The binder covers a mostly helical surface on a Lactobacillaceae protein containing a restriction system Mrr-like N-terminal domain. Aromatic side chains there sit among polar and charged ones, with strands and loops at the edges. A 90-residue minibinder meets this surface with its third and fourth helices.

Target sequence: MSGFAKMTTYKKEEFLEKEILNYLQKIHQPATRTQIAEYLVKNTDSIPNDSLKYVTSKKTGREYVPFMNRLSFAITSLRKAQLIDHPKRGTTVLTKLGQDINPDNEKYIHKLVMKGWAKL

Starting binder: MEEELKEIDELLEKAAKSKNKKEFKAYVKKVVAVFKKLGKKVSAEELEEVLIGRSAKARELLKNLNEEDLEILADGLDEVHSIIMEELDQ

The two are predicted to dock like this:
């Protein structure tokens, strides 16, 4: 079982937050959720190659893509942390803080995420 | 919306104080039901934001629980989120 598949749900979200920032800092341009998902699955060894396949939920019988749920949680948390923004629906860009942050500083990113959510 | 969010927050507090896994699962099912009720009153975008925010807050509230209990909560919230994703993809 791959490293990402072994992670707990919250660790998956933290891992993806880091990898999203790495990607966006590398490309220096807007990206859609699909572009982010495809890049990460293709270029991240710990993420299984088949992560974008639909699976059937044991609880509901509905088909869904679990990776996309984790990605949506990570993207939304990064926006609450003010590290990314959505200038239009479906498009993600780095803020200035997101451009400047060290993606490896997981504790700091977590602090910003929790600060953003505390405003609810 | 505020009534449902207050109810969700109260249920999460009760889940944090639950004495066993059976009681914890029961509270998670109630949280899921309230989110589904809320989904009839708000847009999919609004529901997604409050769901993910409550997931983040619940992680902090429940950080002293074992990882298995945290995964039970996450699975329940993912059930709601899968419905949201279907609506957002239309």
């Amino acid at each position: 079982m791959s490293g990402f598949a072994k992670m707990t749900t919250y660790k998956k979200e933290e891992f993806l937050e880091k990898e999203i920032l790495n990607y966006l800092q590398k490309i220096h341009q807007p990206a859609t959720r699909t572009q982010i998902a495809e890049y990460l699955v293709k270029n991240t060894d710990s993420i299984p190659n088949d992560s974008l396949k639909y699976v059937t939920s044991k609880k509901t019988g509905r088909e869904y893509v679990p990776f996309m749920n984790r990605l949506s949680f990570a993207i939304t948390s990064l926006r609450k942390a003010q590290l990314i923004d959505h200038p239009k629906r479906g498009t993600t860009v780095l803020t200035k803080l997101g451009q400047d942050i060290n993606p490896d500083n997981e504790k700091y990113i977590h602090k910003l995420v929790m600060k953003g959510w505390a405003k609810l | 919306m505020e009534e449902e969010l207050k109810e969700i927050d109260e249920l999460l507090e009760k889940a944090a104080k639950s004495k066993n896994k059976k009681e914890f699962k029961a509270y998670v099912k109630k949280v899921v039901a309230v989110f589904k009720k809320l989904g009839k009153k708000v847009s999919a975008e609004e529901l997604e934001e409050v769901l993910i925010g409550r997931s983040a807050k619940a992680r902090e509230l429940l950080k002293n629980l074992n990882e298995e209990d945290l995964e039970i909560l996450a699975d329940g919230l993912d059930e709601v989120h899968s419905i949201i994703m279907e609506e957002l993809d239309q």

Nothing here is measured in a lab: the structures and the verdict on each swap are computer predictions. Each mutant is built on the current lead, the best design so far, and compared with it.

Could you tell me whether E79→N improves predicted affinity, given that E79, in the binder's fourth helix, rests against target T60? Yes, predicted affinity improves, and the swap is kept. N79 retains T60, reaches target K59 and hydrogen-bonds to target S57, while binder D75 forms a salt bridge with K59. The shorter, neutral amide may fit this loop edge better.

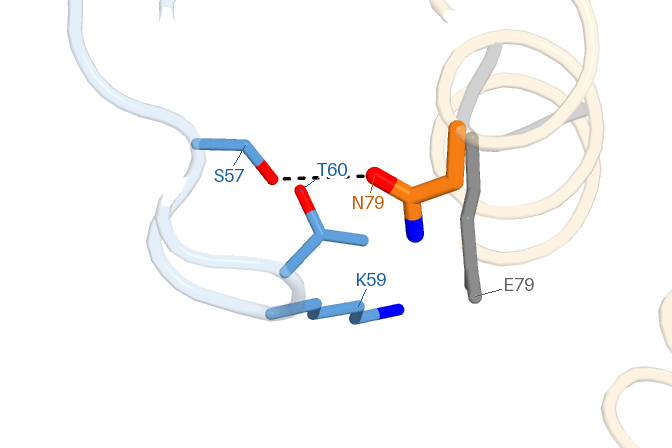
E79→N beside target S57, K59 and T60, with the old side chain gray, the new one orange and target residues blue. The close-ups each come from a single predicted structure, whose polar contacts are dashed; the discussion ignores those that don't recur across predictions.

In the third helix, binder A56 touches target W117. For predicted binding, is A56→M an upgrade or a downgrade? An upgrade, and it joins the lead. M56 still meets W117, probably offering the ring more nonpolar surface. Binder L51 also gains contact with target F73, and binder R59 trades target E14 for E13, although binder S55 loses its hydrogen bonds to target Y10.

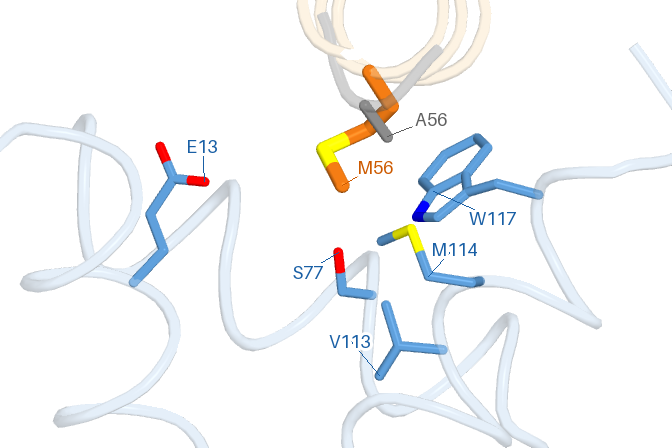
A56→M with target E13, S77, V113, M114 and W117.

Binder E86, late in the fourth helix, forms a salt bridge with target R62. Any predicted binding penalty from E86→N? Yes, a penalty. N86 only grazes R62, and binder D78, H81 and S82 lose their hydrogen bonds to target N69. Removing the charge may loosen this stretch of helix.

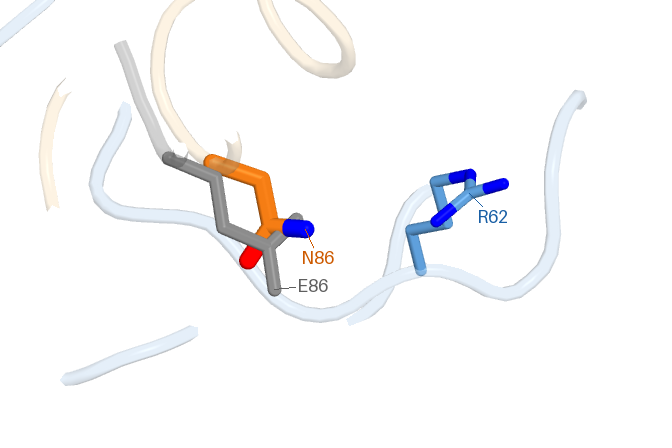
E86→N with target R62.

Does L51→T, which replaces the third-helix leucine lying against target F73, enhance modelled binding? No, it sharply reduces it, and the mutant cannot be placed on the target with confidence. There are no reliable new contacts to read, but a short, partly polar threonine would likely cover the ring poorly.

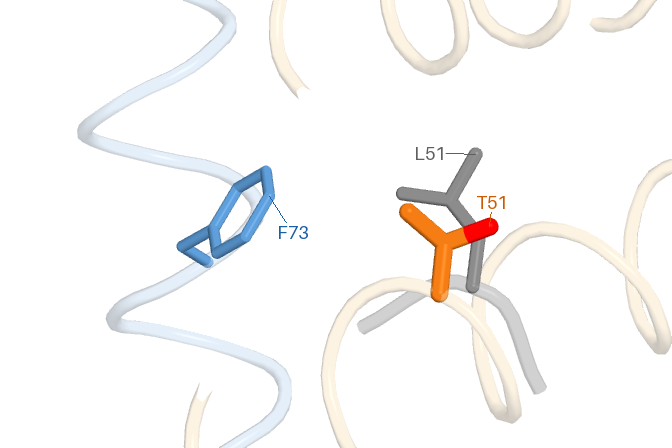
L51→T with target F73.

Binder D78, midway along the fourth helix, pairs with target R70, touches target N69 and shares a backbone hydrogen bond with it. Can you say whether D78→R improves predicted affinity? No, predicted affinity drops steeply, and no trustworthy bound arrangement emerges. A long, positive side chain facing R70 would plausibly turn attraction into repulsion.

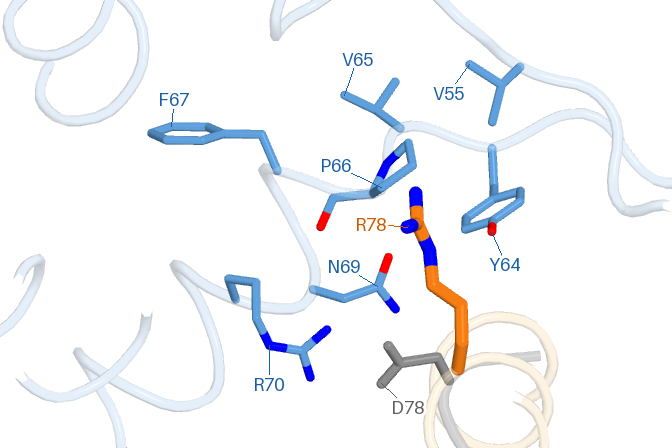
D78→R laid onto the earlier design's pose, with target V55, Y64, V65, P66, F67, N69 and R70.

Binder I52, in the third helix, nestles among target F73, T76 and W117. Is I52→A a predicted upgrade or downgrade? A large downgrade, with the binder's position left uncertain. Alanine's lone methyl group is probably too small to fill the space between the aromatic rings.

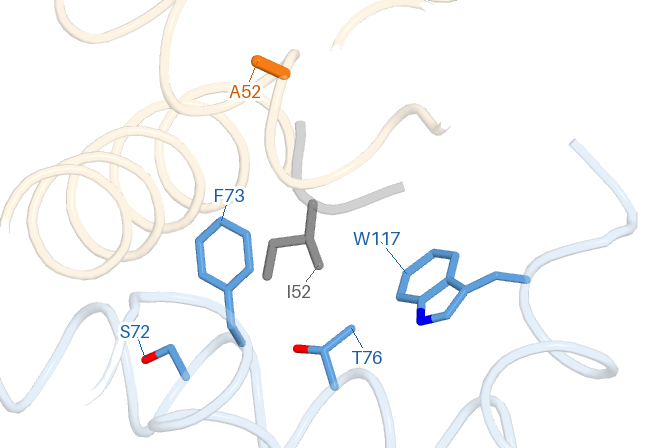
I52→A laid onto the earlier design's pose, with target S72, F73, T76 and W117.

Any predicted penalty from E48→D, which shortens the third-helix glutamate paired with target R33? Yes, a heavy one. D48 loses the salt bridge and merely brushes target S72 and T76. The charge is unchanged, so reach is the likely problem: aspartate is one carbon shorter.

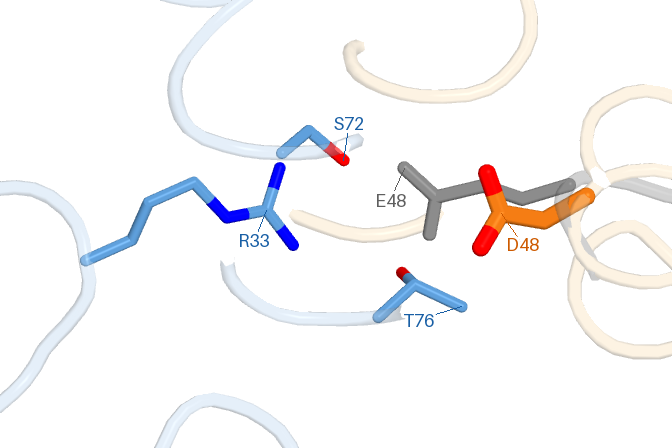
E48→D with target R33, S72 and T76.

The current lead still has D78 against target N69 and R70. Does D78→Q enhance modelled binding? No, it greatly reduces it. Q78 turns to target Y64, touching it and forming a hydrogen bond, while binder M85 loses contact with N69. The new bond apparently cannot replace the salt bridge, so avoiding a positive charge is not enough.

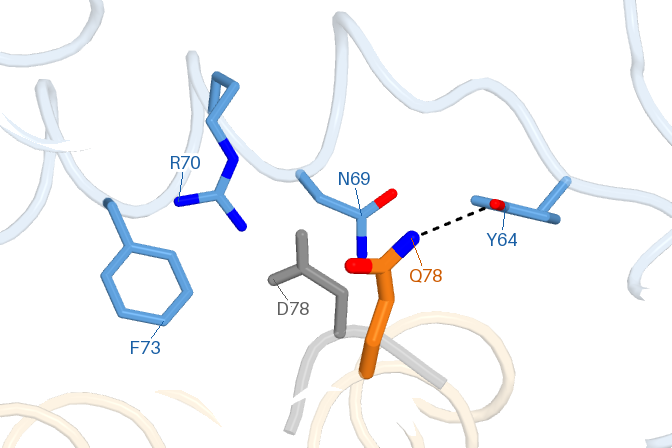
D78→Q with target Y64, N69, R70 and F73.

Would you expect I52→V, at the binder position wedged among target F73, T76 and W117, to improve affinity? Predicted affinity does improve, and the swap is carried forward. V52 keeps the same partners, and binder M56 and R59 now reach F73, though L51 slips off it. Binder H81 shifts from target N69 to S72. Valine may let the helix settle closer while still supplying the branched bulk that alanine lacks.

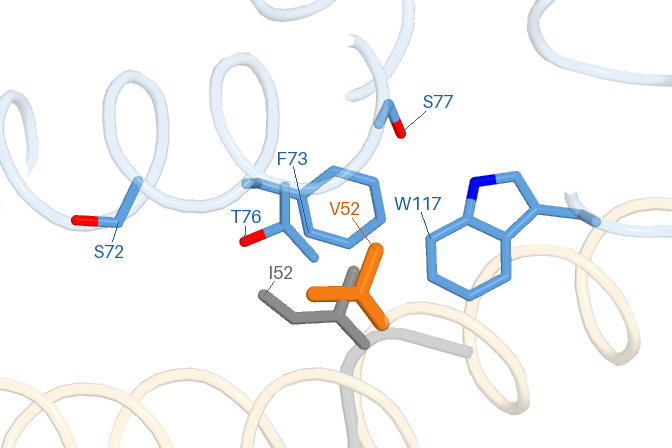
I52→V with target S72, F73, T76, S77 and W117.

In the fourth helix, binder D69 has no consistent target contact, while H81 lies against target S72 and F73. For predicted binding, is D69→Y together with H81→M an upgrade or a downgrade? An upgrade, and both swaps are kept.

Y69 finds no lasting partner either, whereas M81 holds S72 and F73 and adds target N69. Binder L51 returns to F73 as M56 and R59 leave it, and R59 no longer crowds the like-charged target R70. Flexible methionine may suit this patch, but the gain cannot be assigned to either swap alone.

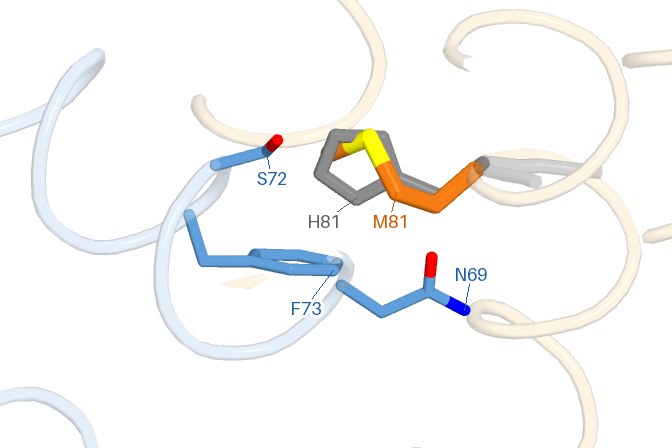
H81→M with target N69, S72 and F73.

Binder M81 now spans target N69, S72 and F73. Any predicted binding penalty from M81→I? Yes, there is one. I81 keeps N69 and F73 but loses S72, and gains elsewhere, including a hydrogen bond from binder E48 to S72, do not compensate. Both side chains are nonpolar, so methionine's longer, unbranched shape probably matters.

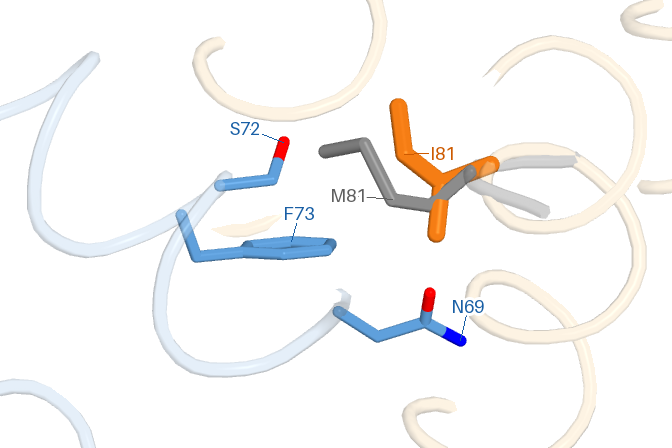
M81→I with target N69, S72 and F73.

Does I83→E, at a fourth-helix position that hardly reaches target R62, enhance modelled binding? No, it is essentially unaltered, and the lead keeps I83. E83 rests against R62, and binder M85 gains target M68 and N69. However, binder E86 loses its salt bridge to R62 and S82 its hydrogen bond to N69, so gains and losses may cancel.

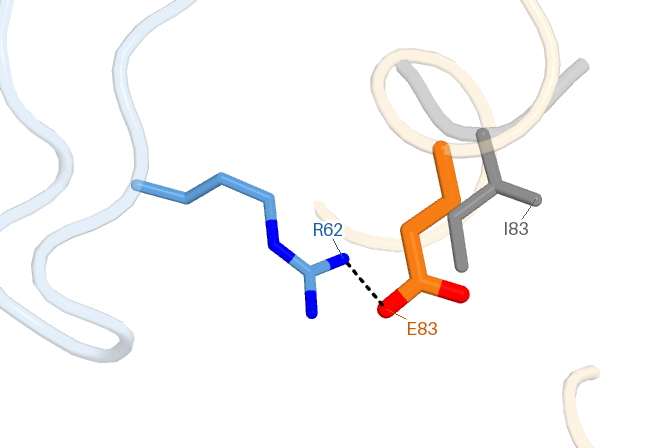
I83→E with target R62.

Binder R59, in the third helix, leans on target Y10 and pairs with target E13. Could you tell me whether R59→K improves predicted affinity? No, it holds about steady, and arginine stays. The lysine keeps Y10 and pairs with target E14 instead, while binder S55 regains a backbone hydrogen bond to Y10. Either long, positive side chain seems able to find an acidic partner.

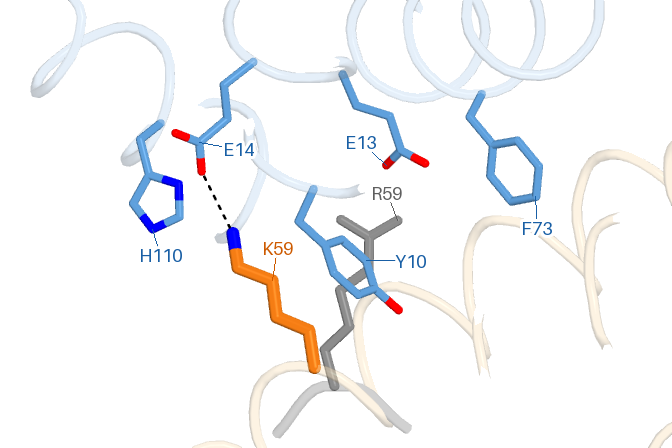
R59→K with target Y10, E13, E14, F73 and H110.

Binder D78 retains its salt bridge to target R70 and its backbone hydrogen bond with target N69. Is D78→T a predicted upgrade or downgrade? A severe downgrade. T78 touches N69 and hydrogen-bonds to R70, but it has no charge to pair. Together with the arginine and glutamine mutants, this suggests the position needs a negative charge.

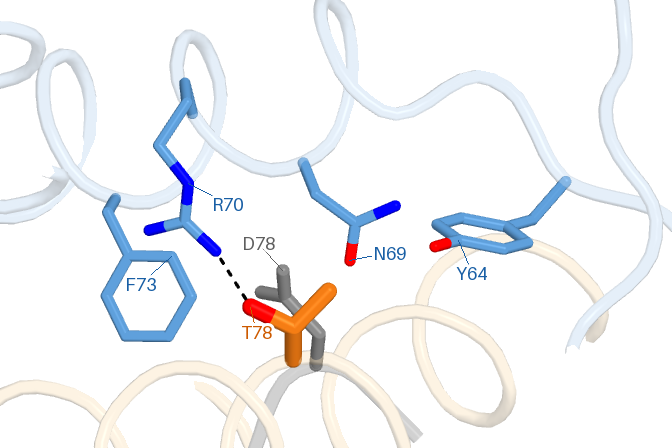
D78→T with target Y64, N69, R70 and F73.

Any predicted penalty from E86→D, which shortens the binder's salt-bridge partner for target R62? Essentially none, and no bonus either, so E86 remains. D86 preserves the bridge. Since the similarly sized asparagine fares worse, charge appears to matter more than length here, unlike at binder position 48.

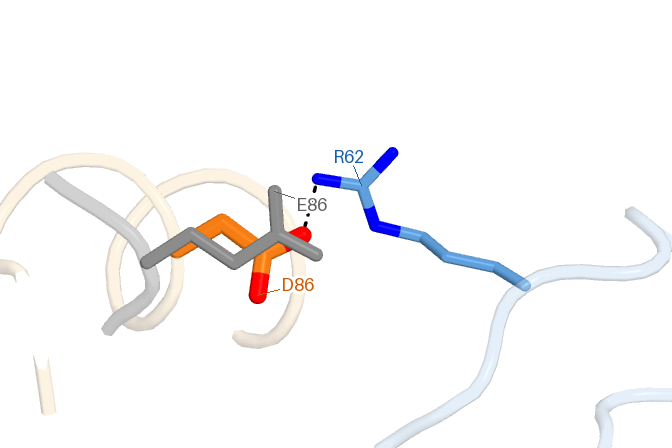
E86→D with target R62.

Binder M85, toward the end of the fourth helix, lies against target S72. Does M85→Q enhance modelled binding? Yes, it does, and the swap is kept. Q85 hydrogen-bonds to both S72 and target R33. Glutamine has roughly methionine's reach, and its amide likely suits these polar neighbours better.

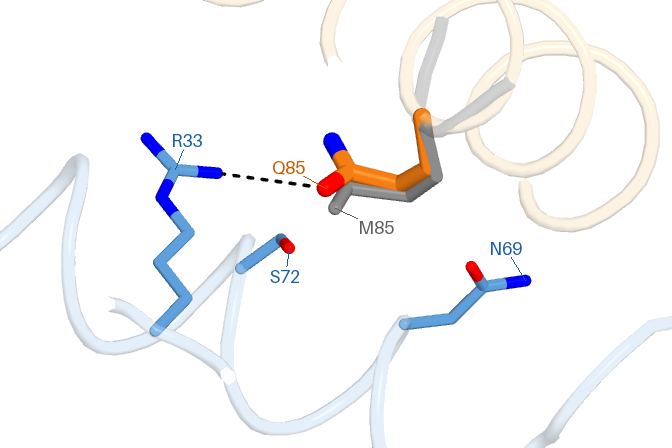
M85→Q with target R33, N69 and S72.

That mutant is the best design overall, carrying I52→V, A56→M, D69→Y, E79→N, H81→M and M85→Q. Its modelled interface is confident, and it is predicted to bind far better than the starting design.

Final binder: MEEELKEIDELLEKAAKSKNKKEFKAYVKKVVAVFKKLGKKVSAEELEEVLVGRSMKARELLKNLNEEYLEILADGLDNVMSIIQEELDQ

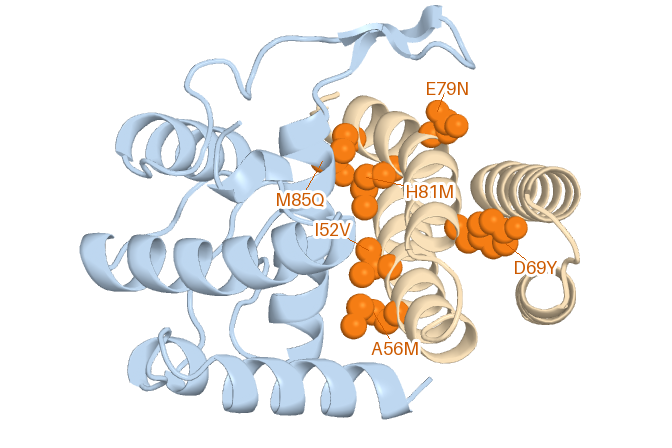
The whole final complex, with the target pale blue, the binder pale orange and side chains that differ from the start as orange spheres.

For this target, the predictions favor a well-fitted nonpolar centre over F73, T76 and W117. On the binder, that means leucine at 51, valine at 52 and methionine at 56, with methionine preferred to isoleucine at 81. Fit seems to count for more than bulk, since valine outperforms both isoleucine and alanine at 52.

Around that centre, they favor acidic side chains facing the target's arginines: aspartate at binder position 78 for R70, the longer glutamate at 48 for R33, and either acid at 86 for R62. In the final model, binder E45, E49 and D75 also pair with basic target residues, and E71 hydrogen-bonds to target T9, though these positions go untested. Neutral amides are favored at binder positions 85 and 79, although N79's contacts do not persist in the final model. Binder position 59 accepts arginine or lysine, and 83 tolerates isoleucine or glutamate.

The swaps the predictions most disfavor are those that remove or reverse the binder's negative charge at 78, shorten its acid at 48, or cut its nonpolar packing down to threonine at 51 or alanine at 52.